The surface covered by the binder lay on a GFA family protein and had three parts: a helical stretch bearing both hydrophobic and acidic side chains, a group of nonpolar strand residues, and a short loop of glycine, methionine and aspartate. The binder was a nanobody, which met this surface mainly through its variable loops, CDR1, CDR2 and CDR3. All structures and outcomes described here are predictions from a structural model, plausible but not verified by experiment.

Target sequence: MTQASKAREGQDHEGGCRCGQLRFRMTTPALFTAACHCRGCQRMSGGPYSLTVAVAADRFEVTEGETVIGGLHGADIAHFHCPHCLSWVFTRPTGMDFVNIRTPMLDDPSGFTPFLETCTKDRLEGVTTTAPHSYEAFPPMEEFGDLLATYAAGPGRTG

Starting nanobody: QVQLQESGGGLVQSGGSLRLSCAASRNILELYLVGWYRQAPGNQRELVASIFVLGKRDYVDSVKGRFTISRDIAENTVYLQMNSLNPEDTAVYYCKGERSRKGETYEYWGKGTQVTVSS

Co-folded model of the target and the binder:
Amino acid sequence: MTQASKAREGQDHEGGCRCGQLRFRMTTPALFTAACHCRGCQRMSGGPYSLTVAVAADRFEVTEGETVIGGLHGADIAHFHCPHCLSWVFTRPTGMDFVNIRTPMLDDPSGFTPFLETCTKDRLEGVTTTAPHSYEAFPPMEEFGDLLATYAAGPGRTG
Amino acid sequence: QVQLQESGGGLVQSGGSLRLSCAASRNILELYLVGWYRQAPGNQRELVASIFVLGKRDYVDSVKGRFTISRDIAENTVYLQMNSLNPEDTAVYYCKGERSRKGETYEYWGKGTQVTVSS
Repeated sequence: MTQASKAREGQDHEGGCRCGQLRFRMTTPALFTAACHCRGCQRMSGGPYSLTVAVAADRFEVTEGETVIGGLHGADIAHFHCPHCLSWVFTRPTGMDFVNIRTPMLDDPSGFTPFLETCTKDRLEGVTTTAPHSYEAFPPMEEFGDLLATYAAGPGRTG
Repeated sequence: QVQLQESGGGLVQSGGSLRLSCAASRNILELYLVGWYRQAPGNQRELVASIFVLGKRDYVDSVKGRFTISRDIAENTVYLQMNSLNPEDTAVYYCKGERSRKGETYEYWGKGTQVTVSS
């Protein structure tokens, strides 16, 4: 199985929190992969950016354990954590039918390198990614169609 | 170019339900916005519901709670589930897709499907 086919062929991928109590399954193809440099992602992850695999909501299922909503949340977004170890595992934007899974929470995160990066205006000094598409903030809403179609076609194996 | 084909229209009694389908000839994710529009005789075509490529849905007030837009990405199809239909919903329903590429916006329309609600 090539790296590119793993993210784009229909396969089940499992993951979970740091302590193992919260488990999930996601099914590829992913919609896209991303790195977000915003200050919120830096604070919530404790790292230079958050890494995301986005999948349609019906391709994601919690298989063991419970979740608690954490981080900065409200009417527009919910971040889901393990209630025991507090790992940030996935995020559900309100009113959208996709889930943002923290890439490092996959049992095998290889093959899910970022295709796009956002909020590079907040990038920490010395931090880089291999993402072929970079945005100082977010892509304009109408550009998402071409981004998702390009990701699905699979020409950029780094994404 | 993207081709859109609607199906699922027909005659239904008031209070009934219909599900419309809009099948795309290419990957539906190329369309950042897909919408259902309707046009009754003598009226302008009006938006009914839309779905953004990342899944956000929007509805006009007159159909909220009765109509649901959804999609099946693997089948390249967008649906409109229409419940609690009344005669005022009678119209030709059109599927519209919007694509943005290199700064240009492209619109694609289906041929339409007739929905008739009898009292």

Numbering runs sequentially along each chain and follows no antibody scheme. Target residues are always labelled as such, and all others belong to the nanobody. Each design was made from, and compared with, the best one so far, called the working design.

The first design combined p.Ile51Pro and p.Leu54Lys in CDR2. Ile51 had only grazed target Asp97, whereas Leu54 had rested against target Phe98, Phe144 and Leu148. Predicted binding was much weaker, and the nanobody could not be placed reliably on the target. Lysine probably brought a charge into a hydrophobic patch, while proline may have distorted the start of the loop.

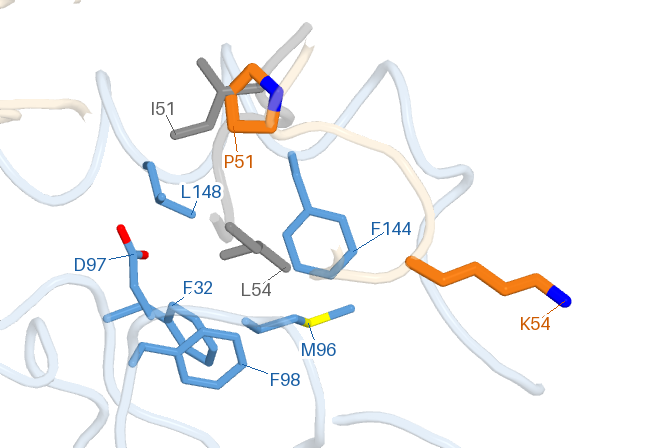
The p.Ile51Pro and p.Leu54Lys variant is laid onto the earlier pose near target Asp97, Phe98, Phe144 and Leu148, with old side chains gray, new ones orange and target residues blue. Only one of the repeated predictions is pictured each time, with dashes for its possible hydrogen bonds; the text counts only contacts that most of the models share.

Next, p.Leu29Pro was paired with p.Gly55Ser. Leu29, in CDR1, had leaned on target Leu148, and Gly55, in CDR2, had brushed target Gly95, Met96 and Asp97. The result was a large predicted loss. No dependable bound structure emerged, but proline restricts the backbone and has less reach than leucine, so it may have cost the contact with the helix.

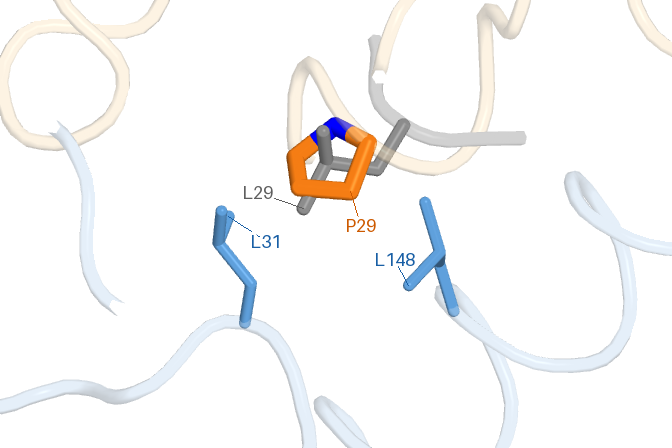
The p.Leu29Pro substitution is shown with target Leu31 and Leu148.

The starting nanobody then received p.Phe52Tyr and p.Gly55Leu. Phe52, in CDR2, had lain against target Met141 and Phe144, while Gly55 had only skimmed the target loop. The modelled interaction became much stronger, and this became the working design. Tyr52 touched target Met141 and hydrogen-bonded to its backbone. Leu55 lay against target Ala56 and Asp97 and formed a backbone-to-backbone hydrogen bond with the latter. The added hydroxyl and the larger nonpolar side chain plausibly anchored CDR2 at both the helix and the loop, though their shares could not be separated.

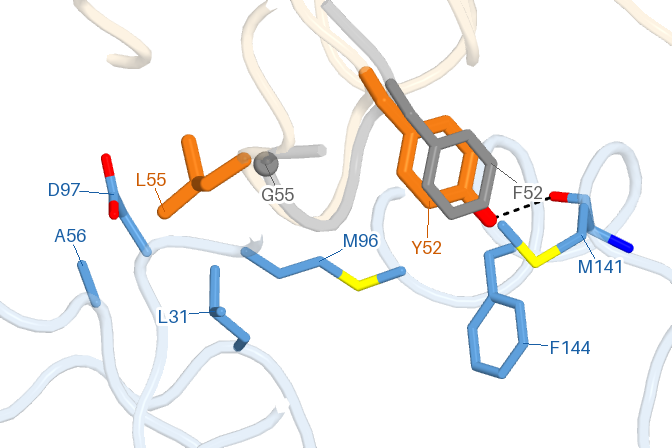
Target Ala56, Asp97, Met141 and Phe144 are drawn around p.Phe52Tyr and p.Gly55Leu.

The substitutions p.Leu29Asp and p.Leu54Ala followed. In the working design, Leu29 had contacted target Leu148 and Ala149, and Leu54 had sat among target Phe32, Phe98, Phe144 and Leu148. The pair was predicted to weaken binding greatly and gave no trustworthy pose. Aspartate is poorly suited to a nonpolar surface, and alanine was probably too small to fill the space left by leucine.

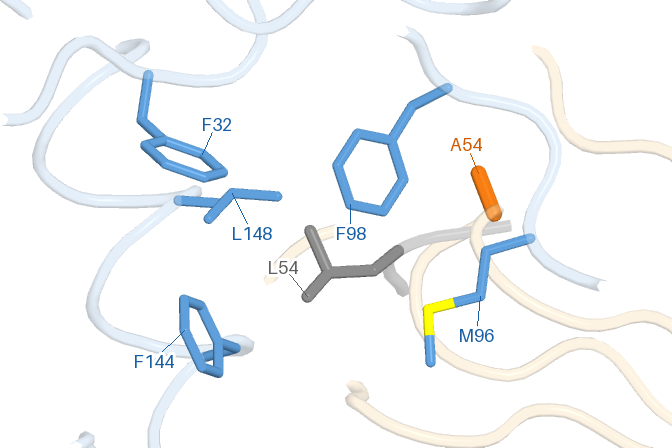
The p.Leu54Ala substitution is overlaid on the earlier pose among target Phe32, Phe98, Phe144 and Leu148.

Another design carried p.Tyr52Trp and p.Leu55Gln. Tyr52 had hydrogen-bonded to target Met141, and Leu55 had engaged target Ala56 and Asp97. A large predicted loss followed. Trp52 still touched target Met141 and Gln55 still touched target Asp97, but the hydrogen bonds and the contact with target Ala56 were gone. Leu54 traded target Phe32 for target Met141, and Lys56 and Arg57 lost packing against the target loop, suggesting that CDR2 had shifted to accommodate the new side chains.

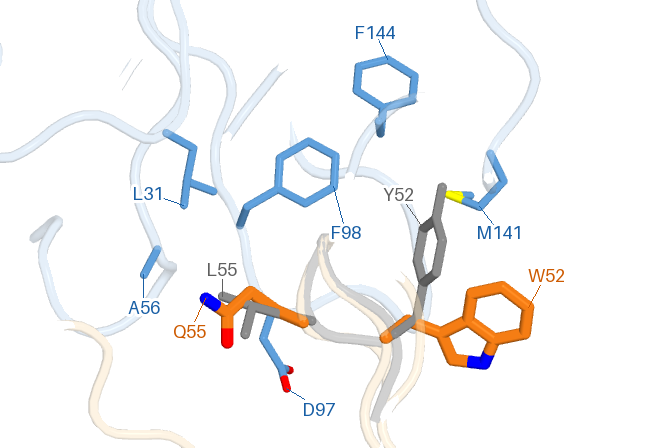
The p.Tyr52Trp and p.Leu55Gln substitutions appear with target Ala56, Asp97 and Met141.

Then came p.Arg57Phe in CDR2 and p.Ser100Thr in CDR3. Arg57 had lain against target Asp97 and formed a salt bridge with it, while Ser100 had touched target Glu142. Predicted binding was stronger, and both substitutions were carried forward. Phe57 and Thr100 kept the same partners, although the salt bridge disappeared, as did the packing of Lys56 against target Met96. These contacts did not explain the gain.

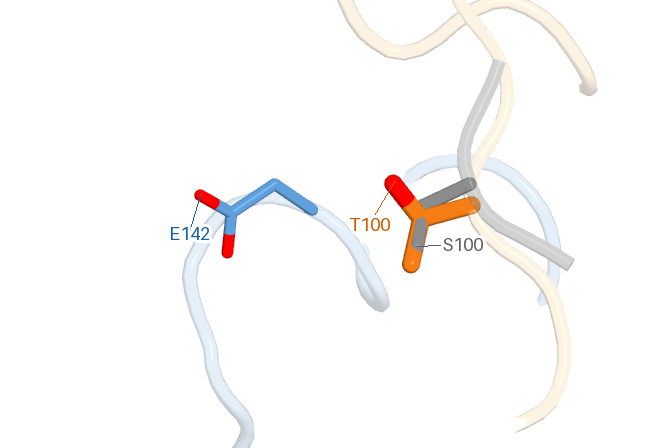
The p.Ser100Thr substitution is shown beside target Glu142.

Neighbouring CDR2 residues were changed by p.Tyr52Ile and p.Val53Tyr. Tyr52 had bonded to the backbone of target Met141, and Val53 had fitted against target Phe144, Gly145 and Leu148. The modelled interaction weakened sharply, leaving no reliable pose. Isoleucine has no hydroxyl to offer, and tyrosine may have been too bulky at position 53, where a target glycine let the loop approach the helix closely.

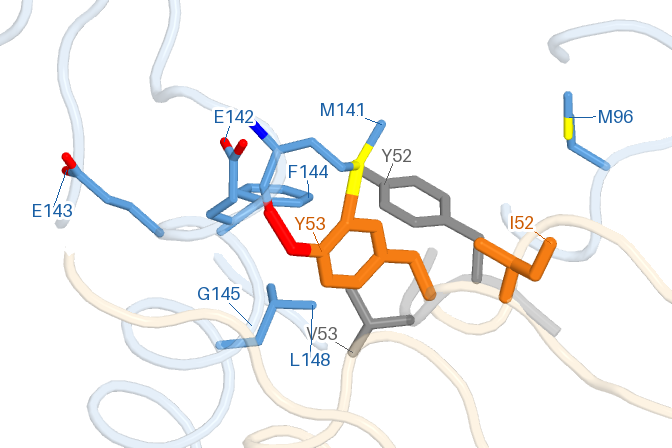
Target Met141, Phe144, Gly145 and Leu148 are drawn with p.Tyr52Ile and p.Val53Tyr.

The next design joined p.Leu55Ser to p.Thr100Arg. Leu55 had rested on target Ala56 and Asp97, and Thr100 on target Glu142. Predicted binding was far weaker, and the bound arrangement was uncertain. Serine probably gave up leucine's nonpolar packing. An arginine near a glutamate might seem attractive, but any such attraction did not rescue the pair.

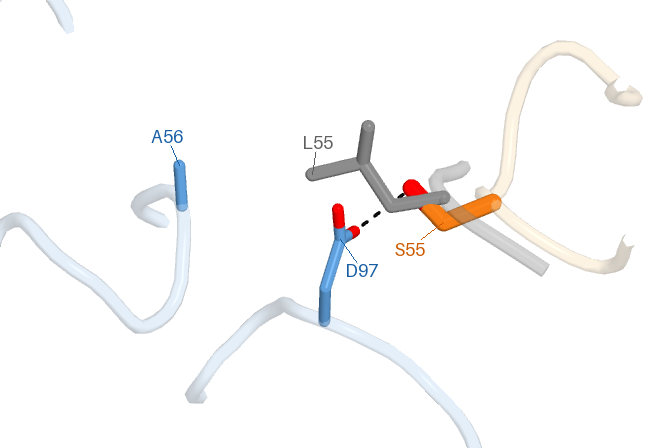
The p.Leu55Ser substitution appears with target Ala56 and Asp97.

With p.Tyr52Phe and p.Phe57Arg, two positions returned to their starting residues. Tyr52 had hydrogen-bonded to target Met141, and Phe57 had lain against target Asp97. This produced a large predicted loss. Phe52 still touched target Met141 but made no hydrogen bond, while Arg57 regained its salt bridge and Lys56 its packing against target Met96. The tyrosine hydroxyl, the ring at position 57, or both apparently mattered more than the restored charge pair.

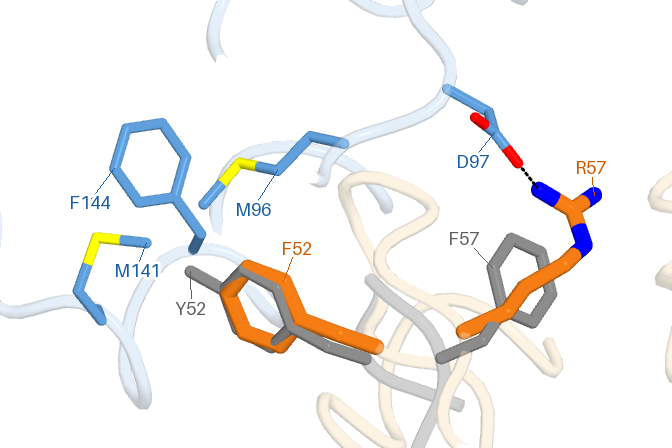
The p.Tyr52Phe and p.Phe57Arg substitutions are shown with target Met96, Asp97 and Met141.

In CDR1, p.Glu30Thr was combined with p.Tyr32Lys. Glu30 had made only glancing contact with target Gly145, Asp146 and Ala149, and Tyr32 had leaned on target Glu142. These substitutions were predicted to weaken binding severely, and no convincing complex was obtained. Both looked electrostatically reasonable beside an acidic helix, so the loss of the aromatic ring's packing may have outweighed any benefit from charge.

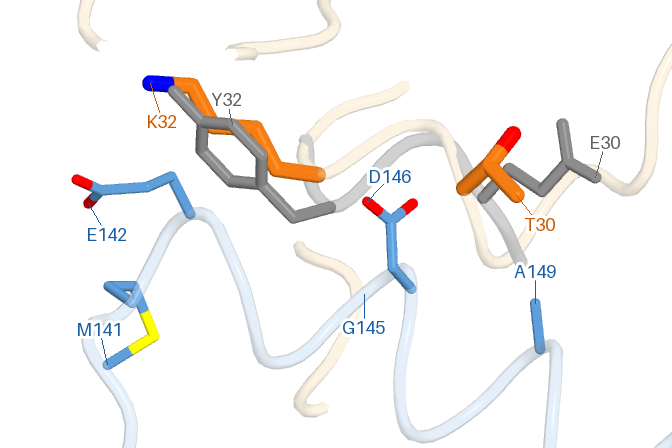
Target Glu142, Gly145, Asp146 and Ala149 are drawn around p.Glu30Thr and p.Tyr32Lys.

The following design contained p.Leu29Ala and p.Arg99Lys. Leu29 had covered target Leu148 and Ala149, and Arg99, in CDR3, had formed a salt bridge with target Asp146. The modelled interaction was much weaker, with no settled pose. Alanine offers less hydrophobic surface, and lysine keeps the charge but lacks arginine's reach and forked hydrogen-bonding group, so either could have been responsible.

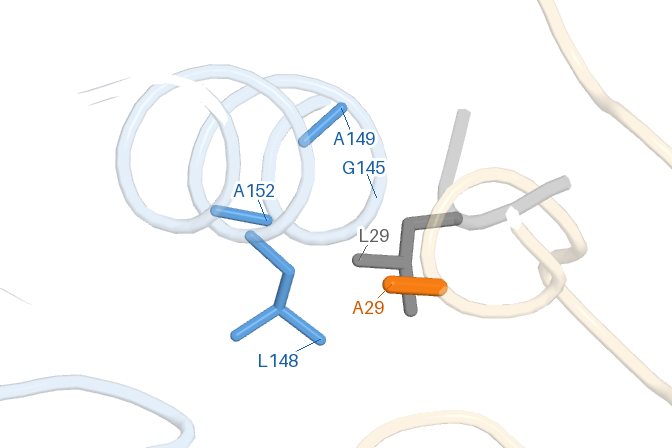
The p.Leu29Ala substitution is shown near target Leu148, Ala149 and Ala152.

Back in CDR2, p.Leu55Val accompanied p.Phe57Ser. Both old residues had touched target Asp97, and Leu55 had also reached target Ala56. The predicted loss was large. Val55 lay against target Met96 instead, and Ser57 made no lasting contact. Leu54 and Lys56 formed new backbone hydrogen bonds with target Asp97 and Gly95, respectively, and Leu54 reached target Met141. However, Tyr52 lost its hold on that methionine, and Val53 left target Phe144. The loop seemed to have slipped into a less favourable position.

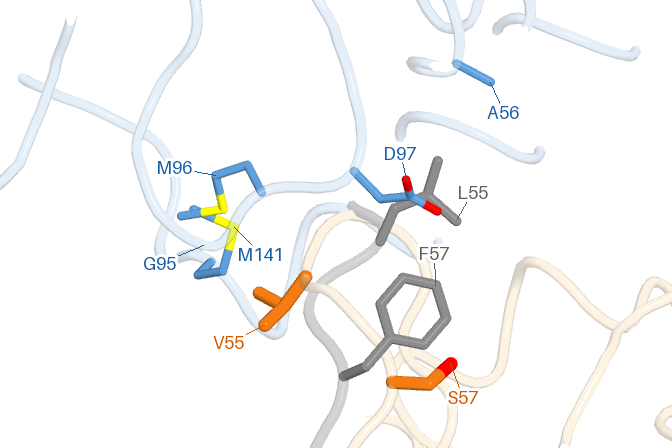
The p.Leu55Val and p.Phe57Ser substitutions appear with target Ala56, Gly95, Met96 and Asp97.

Next, p.Lys56Pro was tried with p.Phe57Arg. Lys56 had lightly touched target Gly95 and Met96, and Phe57 had rested on target Asp97. Predicted binding fell steeply, and the nanobody had no well-defined placement. Proline may have bent CDR2 out of shape, although the returning arginine could also have contributed.

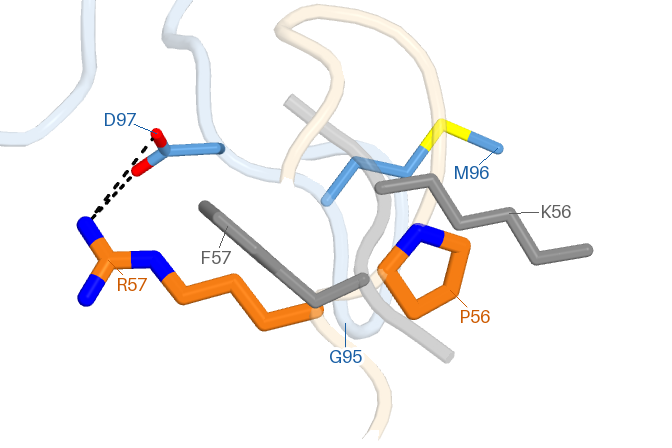
Target Gly95, Met96 and Asp97 are drawn beside p.Lys56Pro and p.Phe57Arg.

Another CDR1 design combined p.Glu30His and p.Val34Thr. Glu30 had grazed target Gly145, Asp146 and Ala149, while Val34 had made no persistent contact. The result was a predicted gain, and this became the working design. His30 hydrogen-bonded to target Asp146 and lay against target Ala149, and Lys56 again settled against target Met96. Replacing a negative charge near an aspartate with a hydrogen-bond partner was a plausible cause. Thr34 made no persistent contact either, but an indirect effect could not be excluded.

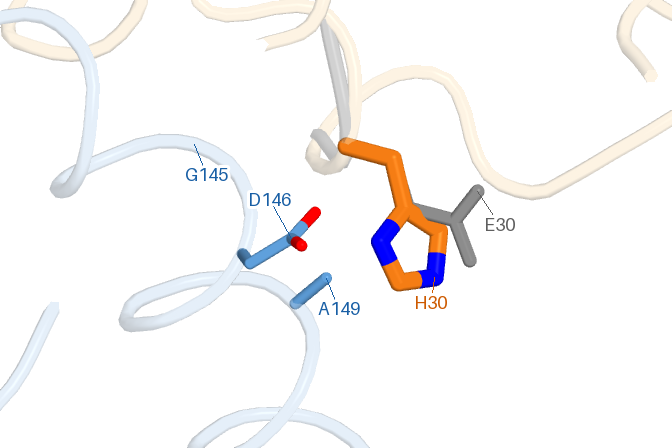
The p.Glu30His substitution is shown with target Gly145, Asp146 and Ala149.

This working design then received p.Leu54Gln and p.Lys56Met. Leu54 had nestled among target Phe32, Phe98, Phe144 and Leu148, and Lys56 had touched target Met96. The modelled interaction became far weaker, and no pose could be trusted. Like lysine and alanine before it, polar glutamine was probably a poor replacement for leucine in this hydrophobic cluster, though none of the three was tested alone.

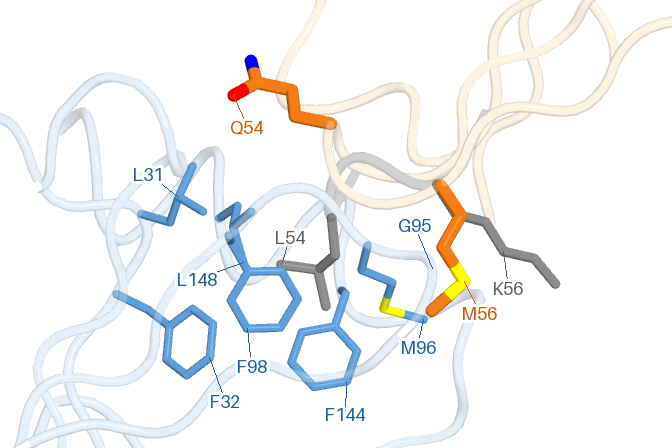
The p.Leu54Gln and p.Lys56Met variant is laid onto the earlier pose with target Phe32, Met96, Phe98, Phe144 and Leu148.

The substitutions p.Leu29Ile and p.Tyr32Phe came next. Leu29 had contacted target Leu148 and Ala149, and Tyr32 had contacted target Glu142. Together they were predicted to weaken binding greatly. Ile29 and Phe32 kept the same partners, and the only contact lost was between Leu54 and target Leu148. Altered branching or the missing hydroxyl may have disturbed the fit, but the contacts hardly accounted for so large an effect.

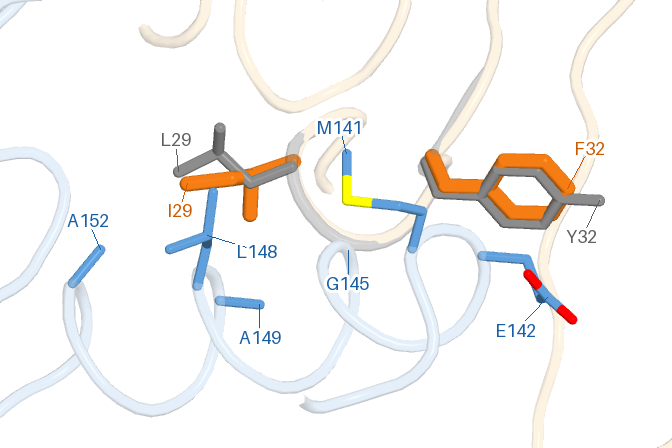
Target Glu142, Leu148 and Ala149 are drawn with p.Leu29Ile and p.Tyr32Phe.

In another design, p.Val53Ala was paired with p.Arg101Ala. Val53 had sat against target Phe144, Gly145 and Leu148, whereas Arg101, in CDR3, had only skimmed target Asp146. Predicted binding was much weaker, without a dependable pose. Trimming the valine probably left a gap against the helix, and removing the arginine may have reduced attraction to its acidic residues.

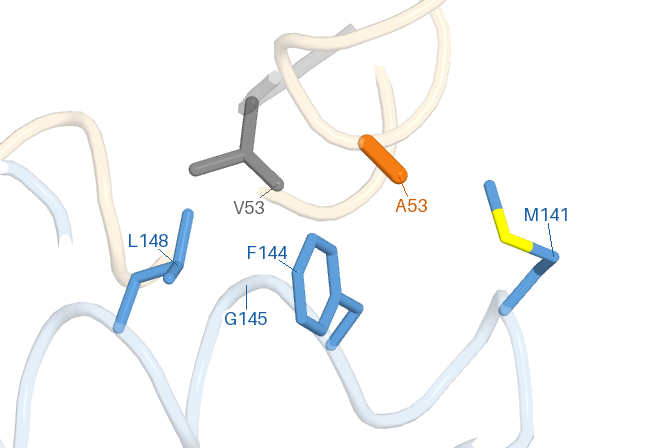
The p.Val53Ala substitution appears with target Phe144, Gly145 and Leu148.

The pair p.Tyr52Phe and p.Leu55Gly restored two starting residues in CDR2. Tyr52 had hydrogen-bonded to target Met141, and Leu55 had touched target Ala56 and bonded through its backbone to target Asp97. A large predicted loss resulted, and the complex could not be modelled with confidence. This agreed with the earlier gain from the opposite exchange, and suggested that the later substitutions had not made these anchors dispensable.

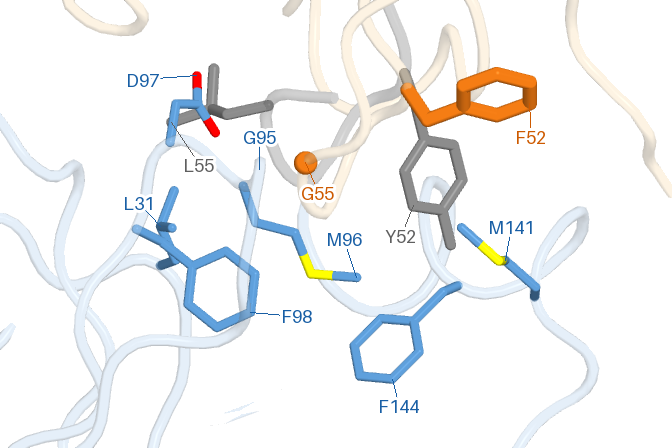
The p.Tyr52Phe and p.Leu55Gly substitutions are shown with target Met96, Asp97, Met141 and Phe144.

The best design overall therefore carried p.Glu30His, p.Val34Thr, p.Phe52Tyr, p.Gly55Leu, p.Arg57Phe and p.Ser100Thr. Its predicted binding was much stronger than that of the starting nanobody, and its interface was modelled with confidence.

Final nanobody: QVQLQESGGGLVQSGGSLRLSCAASRNILHLYLTGWYRQAPGNQRELVASIYVLLKFDYVDSVKGRFTISRDIAENTVYLQMNSLNPEDTAVYYCKGERTRKGETYEYWGKGTQVTVSS

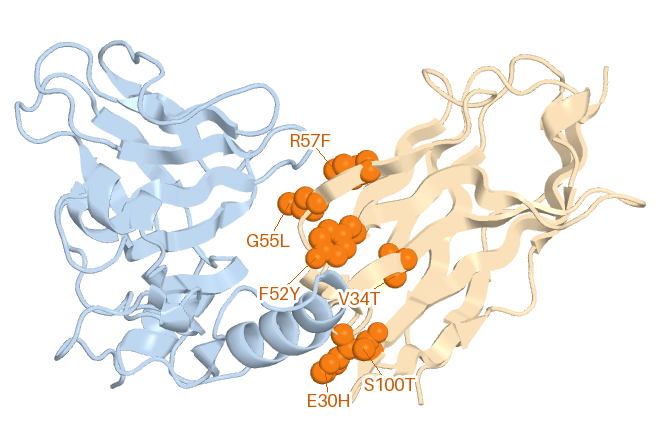
The whole final complex is shown with the target pale blue, the nanobody pale orange and the side chains that differ from the start as orange spheres.

The predictions favoured an interface centred on CDR2. They preferred a tyrosine at position 52 to hydrogen-bond with the backbone of target Met141, a compact valine at 53 against the helix, a leucine at 54 among the target's phenylalanines, and another leucine at 55 spanning target Ala56 and Asp97. Phenylalanine at 57 and threonine at 100 were favoured as a pair, even at the cost of a salt bridge. Along the helix, the best design placed Leu29 on the nonpolar surface, Tyr32 against target Glu142, and the polar side chains of His30 and Arg99 at target Asp146.

The predictions disfavoured designs that put proline in the contacting loops, polar or smaller residues in place of the interface leucines, or a much larger or smaller side chain at 53. Even conservative exchanges, and charges that looked complementary, appeared in designs with large predicted losses. Because every substitution was tested with a partner, these preferences are firmer for the pairs than for any single position.